# Reading a minibinder interface, one change at a time

Let's begin with the surface the binder covers. It belongs to an archaeal flavin-nucleotide-binding protein, and it is built largely from helices, with neighbouring strands and loops completing the site. Hydrophobic side chains sit here among charged and polar ones.

The target sequence: MRRADKEISDPDEIRRALKGTQYMTLAMVKEGEPYLVSLSHGYDEERNSLYFHSASEGKKLDYMRASPSVWGQVVVDHGYAEDECTHRYATVMFKGRVRFLESLEDKRRAFSTMINQLDPNPEPLLKRLLNSEGLKTTVVGEIQIEKVTGKKSPGIVI

Our starting design, a 74-residue minibinder: NSEAEDRREAEELAGILRELDRQGFTFVQFEAWIEANRARLSPAQQRFAELFLDMLVLFQYSGNHEEIFEQLMQ

Predicted complex (target, then binder):
């Protein structure tokens, strides 16, 4: 039972999992204390980076500032197969390093990536984004992926 | 005209927008509401409404939109 999962070796499947999911779970550590958060994300294929945004203060920012090295995962859930007594899913786990974006150009790229991935009707939001003054003060993070692995239930194709 | 008056007017509109947010308004629904009510909004409220729409673009997928109101009321 435990060895039914298959390693995801195809980089295209990993890419599709990162682009096809709406939020990620991040694991952080500060002074030996772990913390978890779930965040909406966008995957920048060209830079191999995950974007997120945050209010200007918060526990996750304290943790990321203390140690920018994070682990995280996305889950592609295909549901429970009752007649097989198992969940059908894939998970992509990653290690990366957080940096906070400073330029408006970088922040616009990050938000455009997130909006296009998350919103079924992105055009009105993208149009408004071009003129948003609030972008100057919004905290935007980029996780540069350093390692990535995946596992999936047998027979799943992402 | 004064900063205190502008802030009171903004707080009044923030209360209304919070209620619409609890009702599940989307970005397009907020835009439509603000446009339909523009003539009734003071100049301070109109500026606040535009900032709210900008912040909504930036924060709509956070699990708690109260962060938008907290940031705007600073």
């Amino acid at each position: 039972m435990r060895r039914a999962d298959k390693e995801i070796s195809d980089p295209d499947e990993i890419r599709r999992a990162l682009k096809g999911t709406q939020y990620m779970t991040l694991a952080m550590v500060k002074e030996g204390e772990p913390y978890l958060v779930s965040l909406s994300h966008g995957y920048d294929e060209e830079r191999n980076s995950l974007y997120f945004h945050s209010a200007s203060e918060g526990k996750k920012l304290d943790y990321m500032r203390a140690s920018p090295s994070v682990w995280g995962q996305v889950v592609v859930d295909h549901g429970y197969a009752e007649d097989e007594c198992t969940h059908r899913y894939a998970t992509v786990m990653f290690k990366g390093r957080v940096r906070f974006l400073e330029s408006l150009e970088d922040k616009r790229r990050a938000f455009s990536t997130m909006i296009n991935q998350l919103d079924p009707n992105p055009e009105p939001l993208l149009k408004r984004l071009l003129n948003s003054e609030g972008l100057k003060t919004t905290v935007v993070g980029e996780i540069q992926i350093e390692k990535v692995t995946g596992k999936k239930s047998p027979g799943i194709v992402i | 005209n004064s900063e205190a008056e502008d802030r009171r007017e903004a707080e009044e509109l923030a209360g209304i927008l919070r209620e619409l947010d609890r009702q599940g308004f989307t970005f397009v629904q907020f835009e439509a509401w603000i446009e339909a009510n523009r003539a009734r909004l003071s100049p301070a409220q109109q500026r606040f409404a535009e900032l709210f729409l900008d912040m909504l673009v930036l924060f709509q997928y956070s699990g708690n939109h109260e962060e938008i109101f907290e940031q705007l009321m600073q």

Every structure and every shift in binding here comes from computation, and none has been measured.

At the start, the binder meets the target mainly through its third helix and the following loop, with help from F27 in helix 2. We compare each step with the incumbent, the best design so far. Changes are always in the binder.

## Step 1: L53A and Y61F

Binder L53 rests against target R128. Binder Y61 lies against target L118 and D119, hydrogen-bonding to D119 and, through a backbone contact, to S40.

In the prediction, L53A with Y61F seems to diminish affinity, so we keep the starting design. The variant cannot be placed reliably on the target. Losing either leucine's bulk or tyrosine's hydroxyl could be responsible.

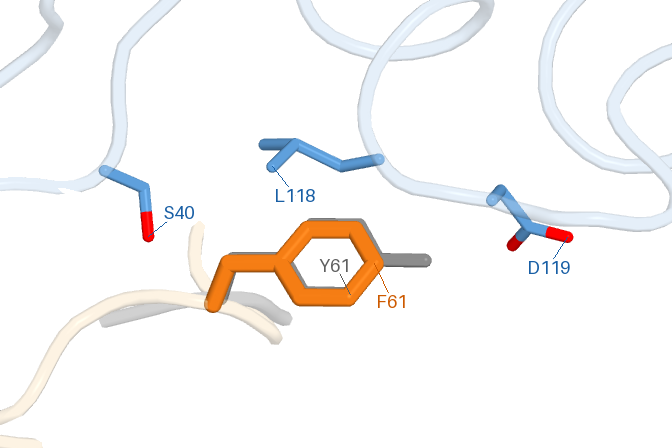
Y61F beside target S40, L118 and D119, with the old side chain gray, the new one orange and target residues blue. Each close-up shows one of several predicted models, with close polar atoms joined by dashes; some don't hold up in repeat predictions, and the text doesn't count them.

## Step 2: S42T and Q60R

Binder S42 makes no lasting contact, and Q60 only grazes target D119 and L125.

Swapped into the incumbent, these changes boost predicted binding, and we carry both forward. T42 stays off the interface, while R60 lies against D119 and L125 and forms a salt bridge with D119. Binder Y61 trades its backbone hydrogen bond to target S40 for packing against S40, M114 and I115. The new charge pair is the likeliest explanation, though the changes arrive together.

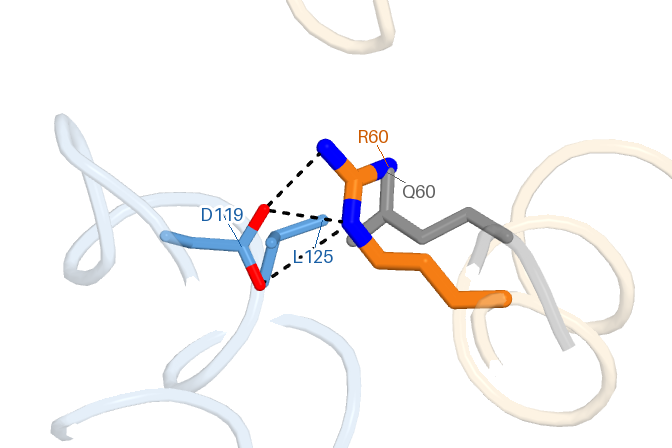
Q60R with target D119 and L125.

## Step 3: L53K and L58P

Binder L53 leans on target R128. Binder L58 nestles against target F111, G134 and L135, with a backbone hydrogen bond to H53.

At a glance, this pair seems to hurt modelled binding badly, and we drop it. No dependable pose emerges. Lysine would put a positive charge beside an arginine, and proline would strain helix 3, so either could do the damage.

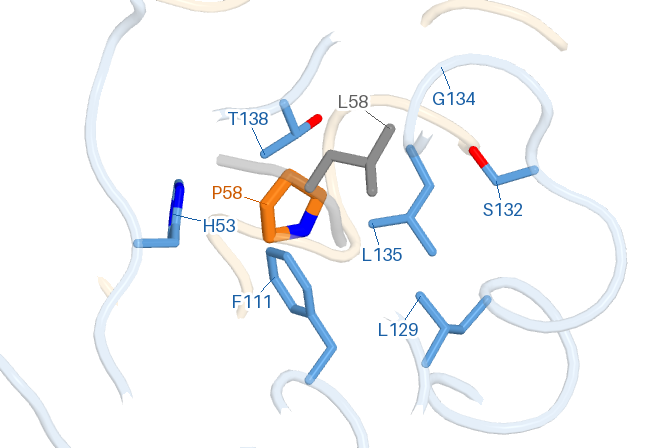
L58P laid onto the earlier pose, among target residues including H53, F111, G134 and L135.

## Step 4: E50K and L53E

Both binder residues face target R128: E50 forms a salt bridge with it, and L53 lies alongside.

The computed verdict is probably a much worse binder, and the incumbent stays. The variant's placement is uncertain. Plausibly, K50 turns attraction into repulsion, and a glutamate at 53 cannot compensate while giving up leucine's nonpolar surface.

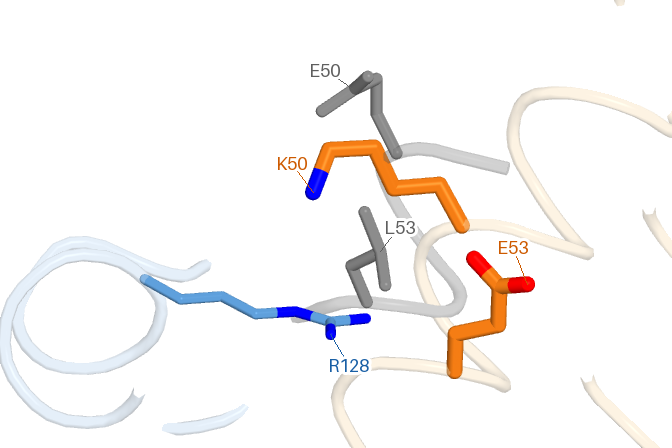
E50K and L53E around target R128.

## Step 5: E50P, L58F and F59Y

Binder E50 pairs with target R128, L58 sits among H53, F111, G134 and L135, and F59 just brushes H53.

This trio is predicted to be strongly unfavorable for binding, and we set it aside. Without a trustworthy pose, we can only suggest causes: proline removes the acid and disturbs the helix, and phenylalanine may crowd the space leucine fills.

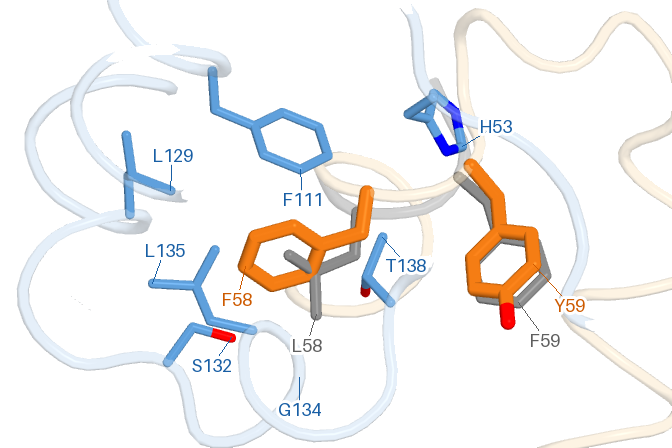
L58F and F59Y near target residues including H53, F111, G134 and L135.

## Step 6: L53W and E67Y

Binder L53 again starts against target R128, while E67, in helix 4, lightly touches target A55.

The calculation suggests far poorer binding, so neither change stays. The binder finds no convincing position. Tryptophan may be too bulky beside R128. Alanine, lysine, glutamate and tryptophan at 53 have now all fared poorly, but always in company with another change.

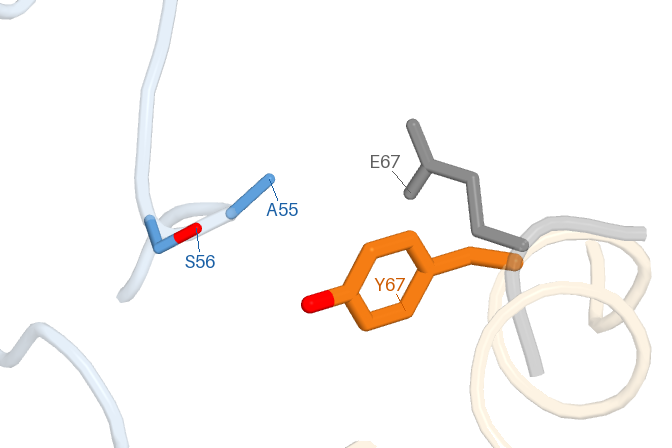
E67Y laid onto the earlier pose, near target A55 and S56.

## Step 7: M55A

Binder M55 belongs to helix 3 but has no persistent contact with the target.

M55A seems to enhance predicted affinity greatly, and it joins the incumbent. A55 makes no lasting contact either, so the contacts don't explain the gain. Alanine favors helices, and its small size might let the binder's own fold settle better, but that is conjecture.

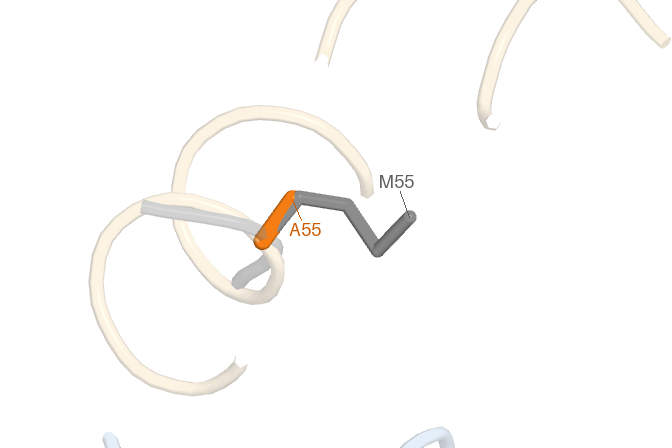
M55A, with no target residue close enough to be drawn.

## Step 8: Y61F

Binder Y61 now sits against target S40, M114, I115 and L118, and hydrogen-bonds to D119.

Introduced on its own, Y61F impairs modelled binding, and we keep tyrosine. The phenylalanine ring retains that packing and even reaches target F111, but the bond to D119 disappears. Since the two side chains differ only by a hydroxyl, we can infer that this polar contact matters at the edge of a hydrophobic patch.

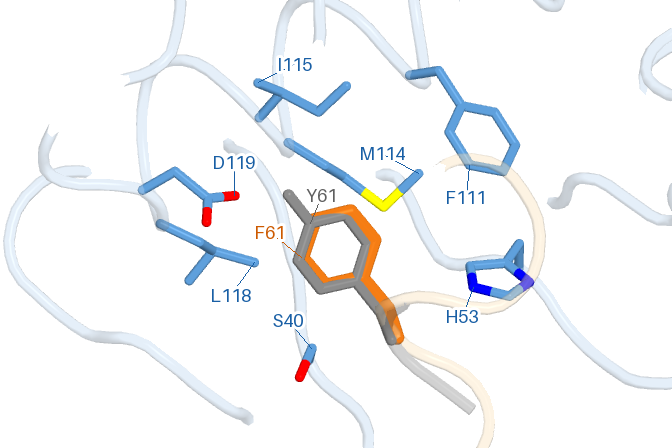
Y61F among target residues including S40, F111, M114, I115, L118 and D119.

## Step 9: L53E and Y61P

Binder L53 flanks target R128, and Y61 bridges the patch around M114, I115 and L118 to D119.

A look at the prediction says this pair hurts binding severely, so the incumbent stands. The model cannot settle on a pose. Proline offers neither ring packing nor a hydroxyl like tyrosine's, and glutamate removes the nonpolar contact at 53; both may contribute.

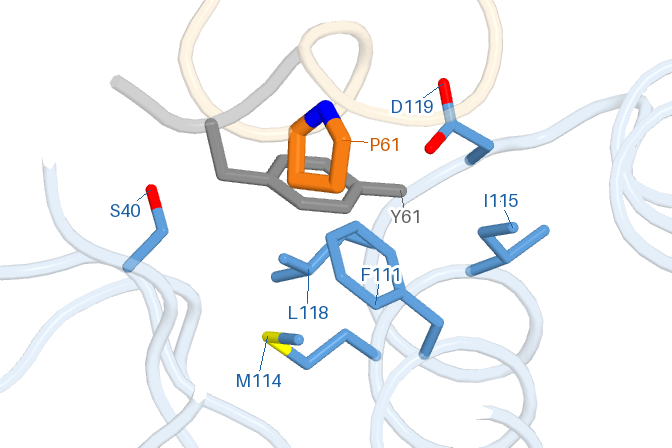
Y61P laid onto the earlier pose, near target residues including M114, I115, L118 and D119.

## Step 10: D54N and F59W

Binder D54 forms a salt bridge with target R128 and touches S132. Binder F59 skims target H53.

By computation, this is probably a far weaker binder, and we leave it behind. N54 keeps only a hydrogen bond to R128, and W59 still hardly meets H53. Binder L58 gains contact with target S132, but E50 loses its backbone hydrogen bond to R128. A looser hold on that arginine is the likely cost, though tryptophan may share the blame.

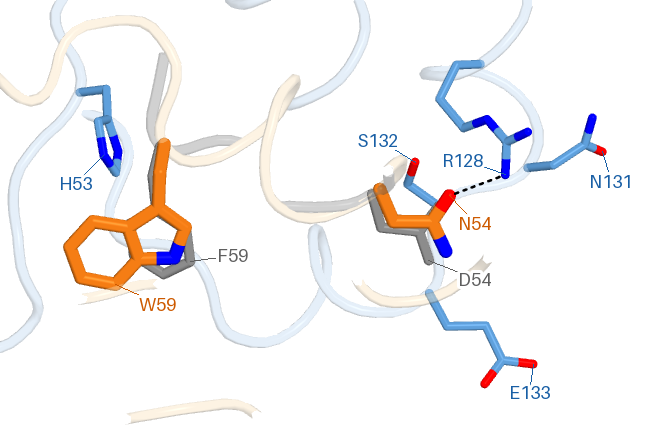
D54N and F59W with target residues including H53, R128 and S132.

## Step 11: R47E, F59M and M73L

Binder R47, in helix 3, and M73, in helix 4, make no regular target contact. F59 sits at the fringe of target H53.

Together they are favorable for predicted binding, and all three enter the incumbent. E47 and L73 stay off the interface, and M59 remains marginal. Binder R60 even loses some packing against target D119, while keeping its salt bridge. The contacts offer no explanation, and we cannot credit any one change.

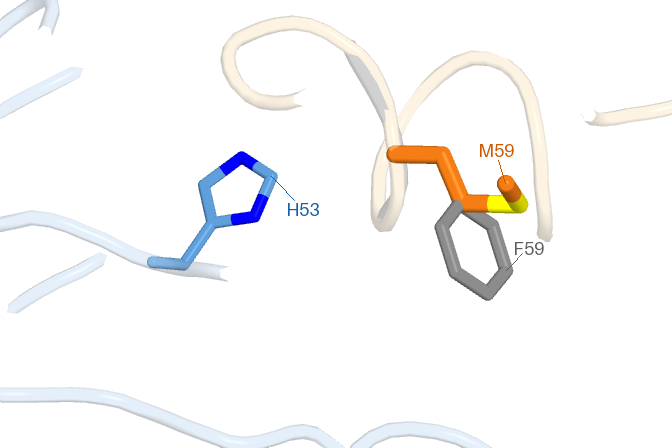
F59M beside target H53.

## Step 12: F30Y

Binder F30, in helix 2, does not engage the target consistently.

Modelling F30Y suggests essentially unchanged binding, and we retain phenylalanine. Y30 also stays clear, so its hydroxyl presumably has nothing on the target to gain or disturb.

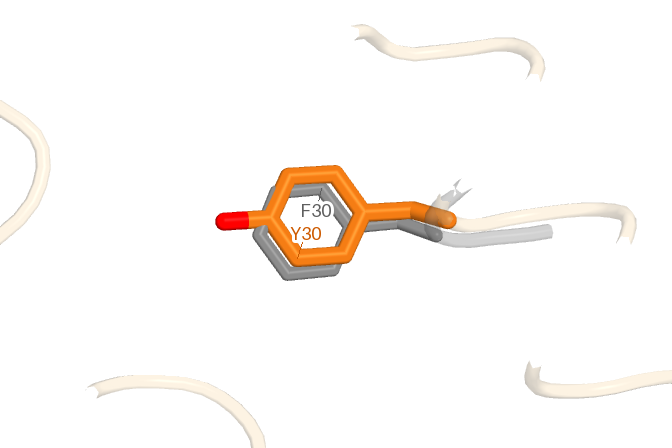
F30Y, with no target residue near enough to show.

## Step 13: D21N

Binder D21 lies in helix 1, with no sustained target contact.

D21N seems to leave predicted affinity about intact, and we keep aspartate. N21 finds no partner on the target, although binder R60 regains its packing against D119. This charge appears to matter little.

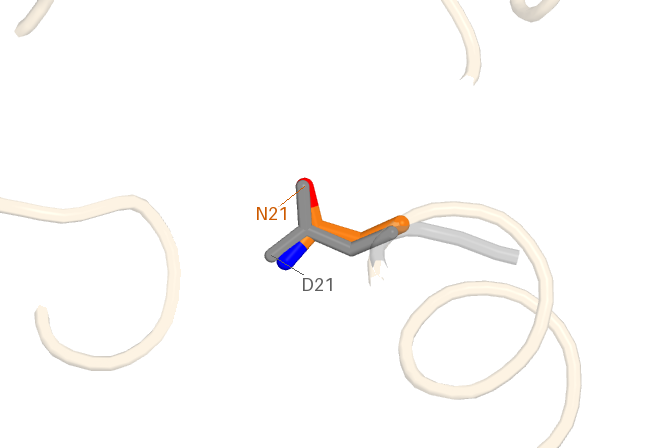
D21N, with no target residue within drawing range.

## Step 14: V28M and E31M

In helix 2, binder V28 rests on target P124, and E31 just reaches the same proline.

Placed in the incumbent, the two methionines sharply impair computed binding, and we discard them. Their contacts with P124 resemble the old ones. Elsewhere, binder R60 regains packing against target D119, but V57 loses target L129. Perhaps the longer side chains nudge helix 3 out of its seat.

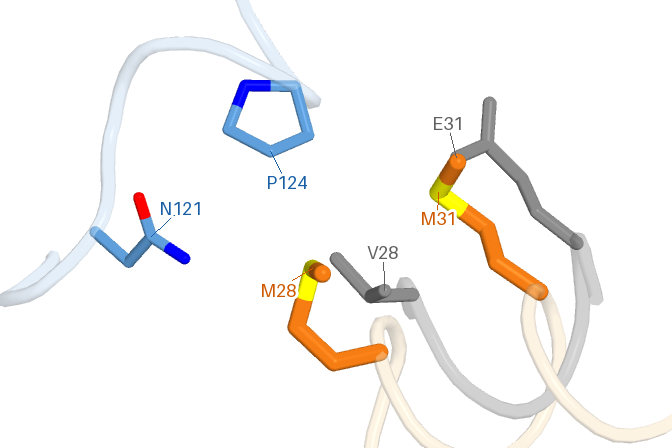
V28M and E31M near target N121 and P124.

## Step 15: L58R and R60Q

Binder L58 now lies against target S132, G134 and L135, still with its backbone bond to H53. Binder R60 pairs with target D119 and leans on L125.

Our reading of the model is that this pair hurts binding heavily, so nothing is carried forward. No reliable complex appears. Arginine at 58 would push a charge into a largely nonpolar spot, while glutamine at 60 gives up the salt bridge.

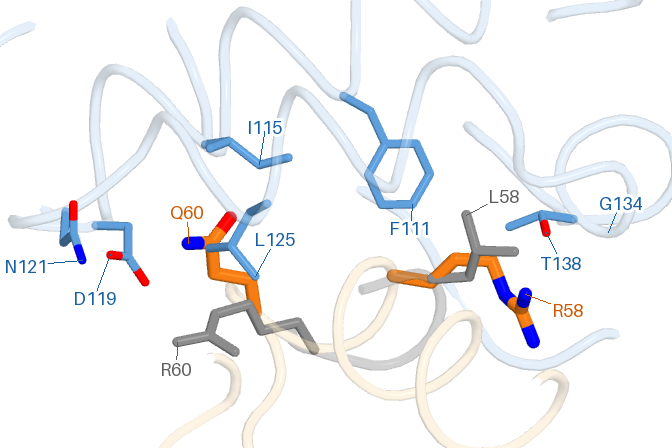
L58R and R60Q laid onto the earlier pose, near target residues including F111, D119, L125 and G134.

## Step 16: F27G, D54K and M59F

Binder F27 covers target P124, L125 and R128. D54 forms its salt bridge with R128 and a hydrogen bond to S132, while M59 brushes H53.

The prediction marks this as probably a worse binder, and the incumbent holds. The binder adopts a different pose. G27 loses contact, F59 settles against H53, and K54 moves to target D119 and L125, forming a salt bridge with D119 and a hydrogen bond to the N121 backbone. Removing the ring and reversing the charge plausibly releases R128, and the new contacts seem not to repay that loss.

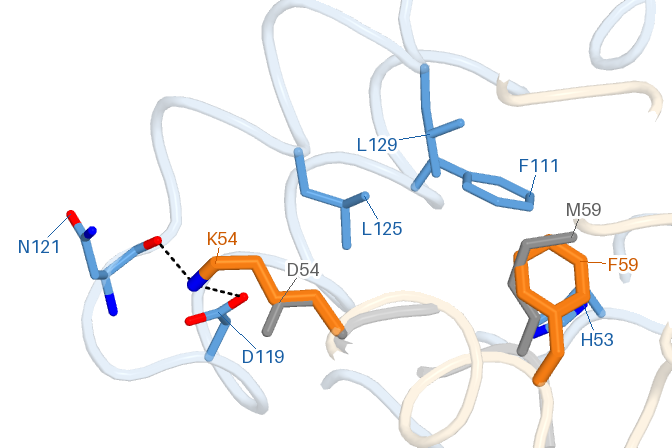
D54K and M59F, with the old binder laid onto the new pose, near target residues including H53, D119, N121 and L125.

## Step 17: S62L and H65R

Binder S62, in the loop, touches target H53 and S54 and hydrogen-bonds to H53. Binder H65, in helix 4, has no stable contact.

The pair is predicted to favor binding, and we adopt both. L62 gives up the hydrogen bond but stays against H53 and S54, while R65 remains off the interface. Leucine's larger nonpolar surface may cover this edge better, though we cannot separate the two changes.

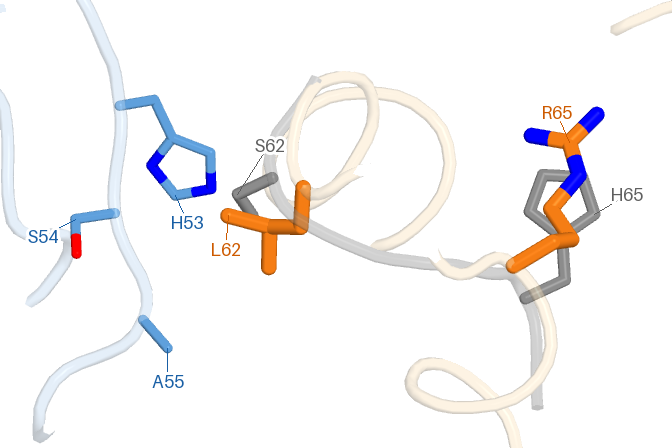
S62L and H65R near target H53, S54 and A55.

## Step 18: R60K

Binder R60 lies against target D119 and L125, with its salt bridge to D119.

Evaluating R60K suggests much poorer predicted binding, so arginine stays. K60 keeps the same partners and the salt bridge, so the contacts alone don't account for the drop. Arginine's broad, flat guanidinium group may grip the aspartate in a way lysine's amine cannot.

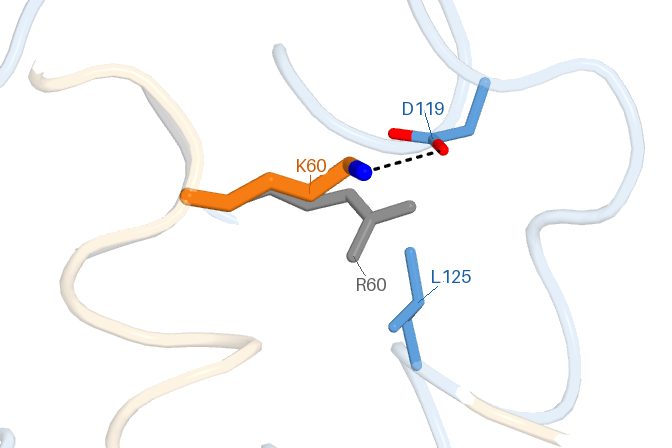
R60K with target D119 and L125.

## The resulting design

The best design overall comes from step 17 and carries S42T, R47E, M55A, F59M, Q60R, S62L, H65R and M73L. Its interface is modelled with confidence, and its predicted binding is far better than at the start.

Its sequence: NSEAEDRREAEELAGILRELDRQGFTFVQFEAWIEANRARLTPAQQEFAELFLDALVLMRYLGNREEIFEQLLQ

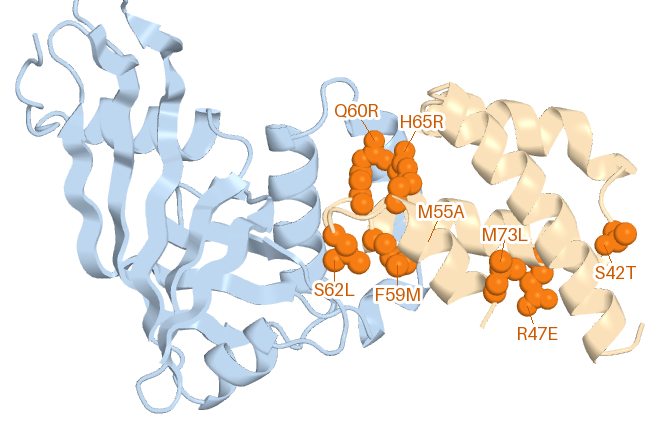
The whole final complex, with the target pale blue, the binder pale orange and side chains that differ from the start as orange spheres.

## What this target wants

The predictions favor a binder that engages two charged target residues. Around target R128, they favor acids at binder positions 50 and 54, with L53 and F27 supplying nonpolar support, although these positions change only in combinations. At target D119, the evidence is more direct: arginine at 60 beats lysine, and tyrosine at 61 beats phenylalanine.

Around these anchors, the favored designs keep hydrophobic side chains of modest size: binder V28 on target P124, V57 on L125 and L129, L58 by G134 and L135, and L62 on H53 and S54. Off the interface, a small alanine at binder position 55 is strongly favored, for reasons the contacts don't reveal.

The predictions argue against combinations that put proline in helix 3 or at 61, remove the acids facing R128, or bring charge or extra bulk to 53 and 58.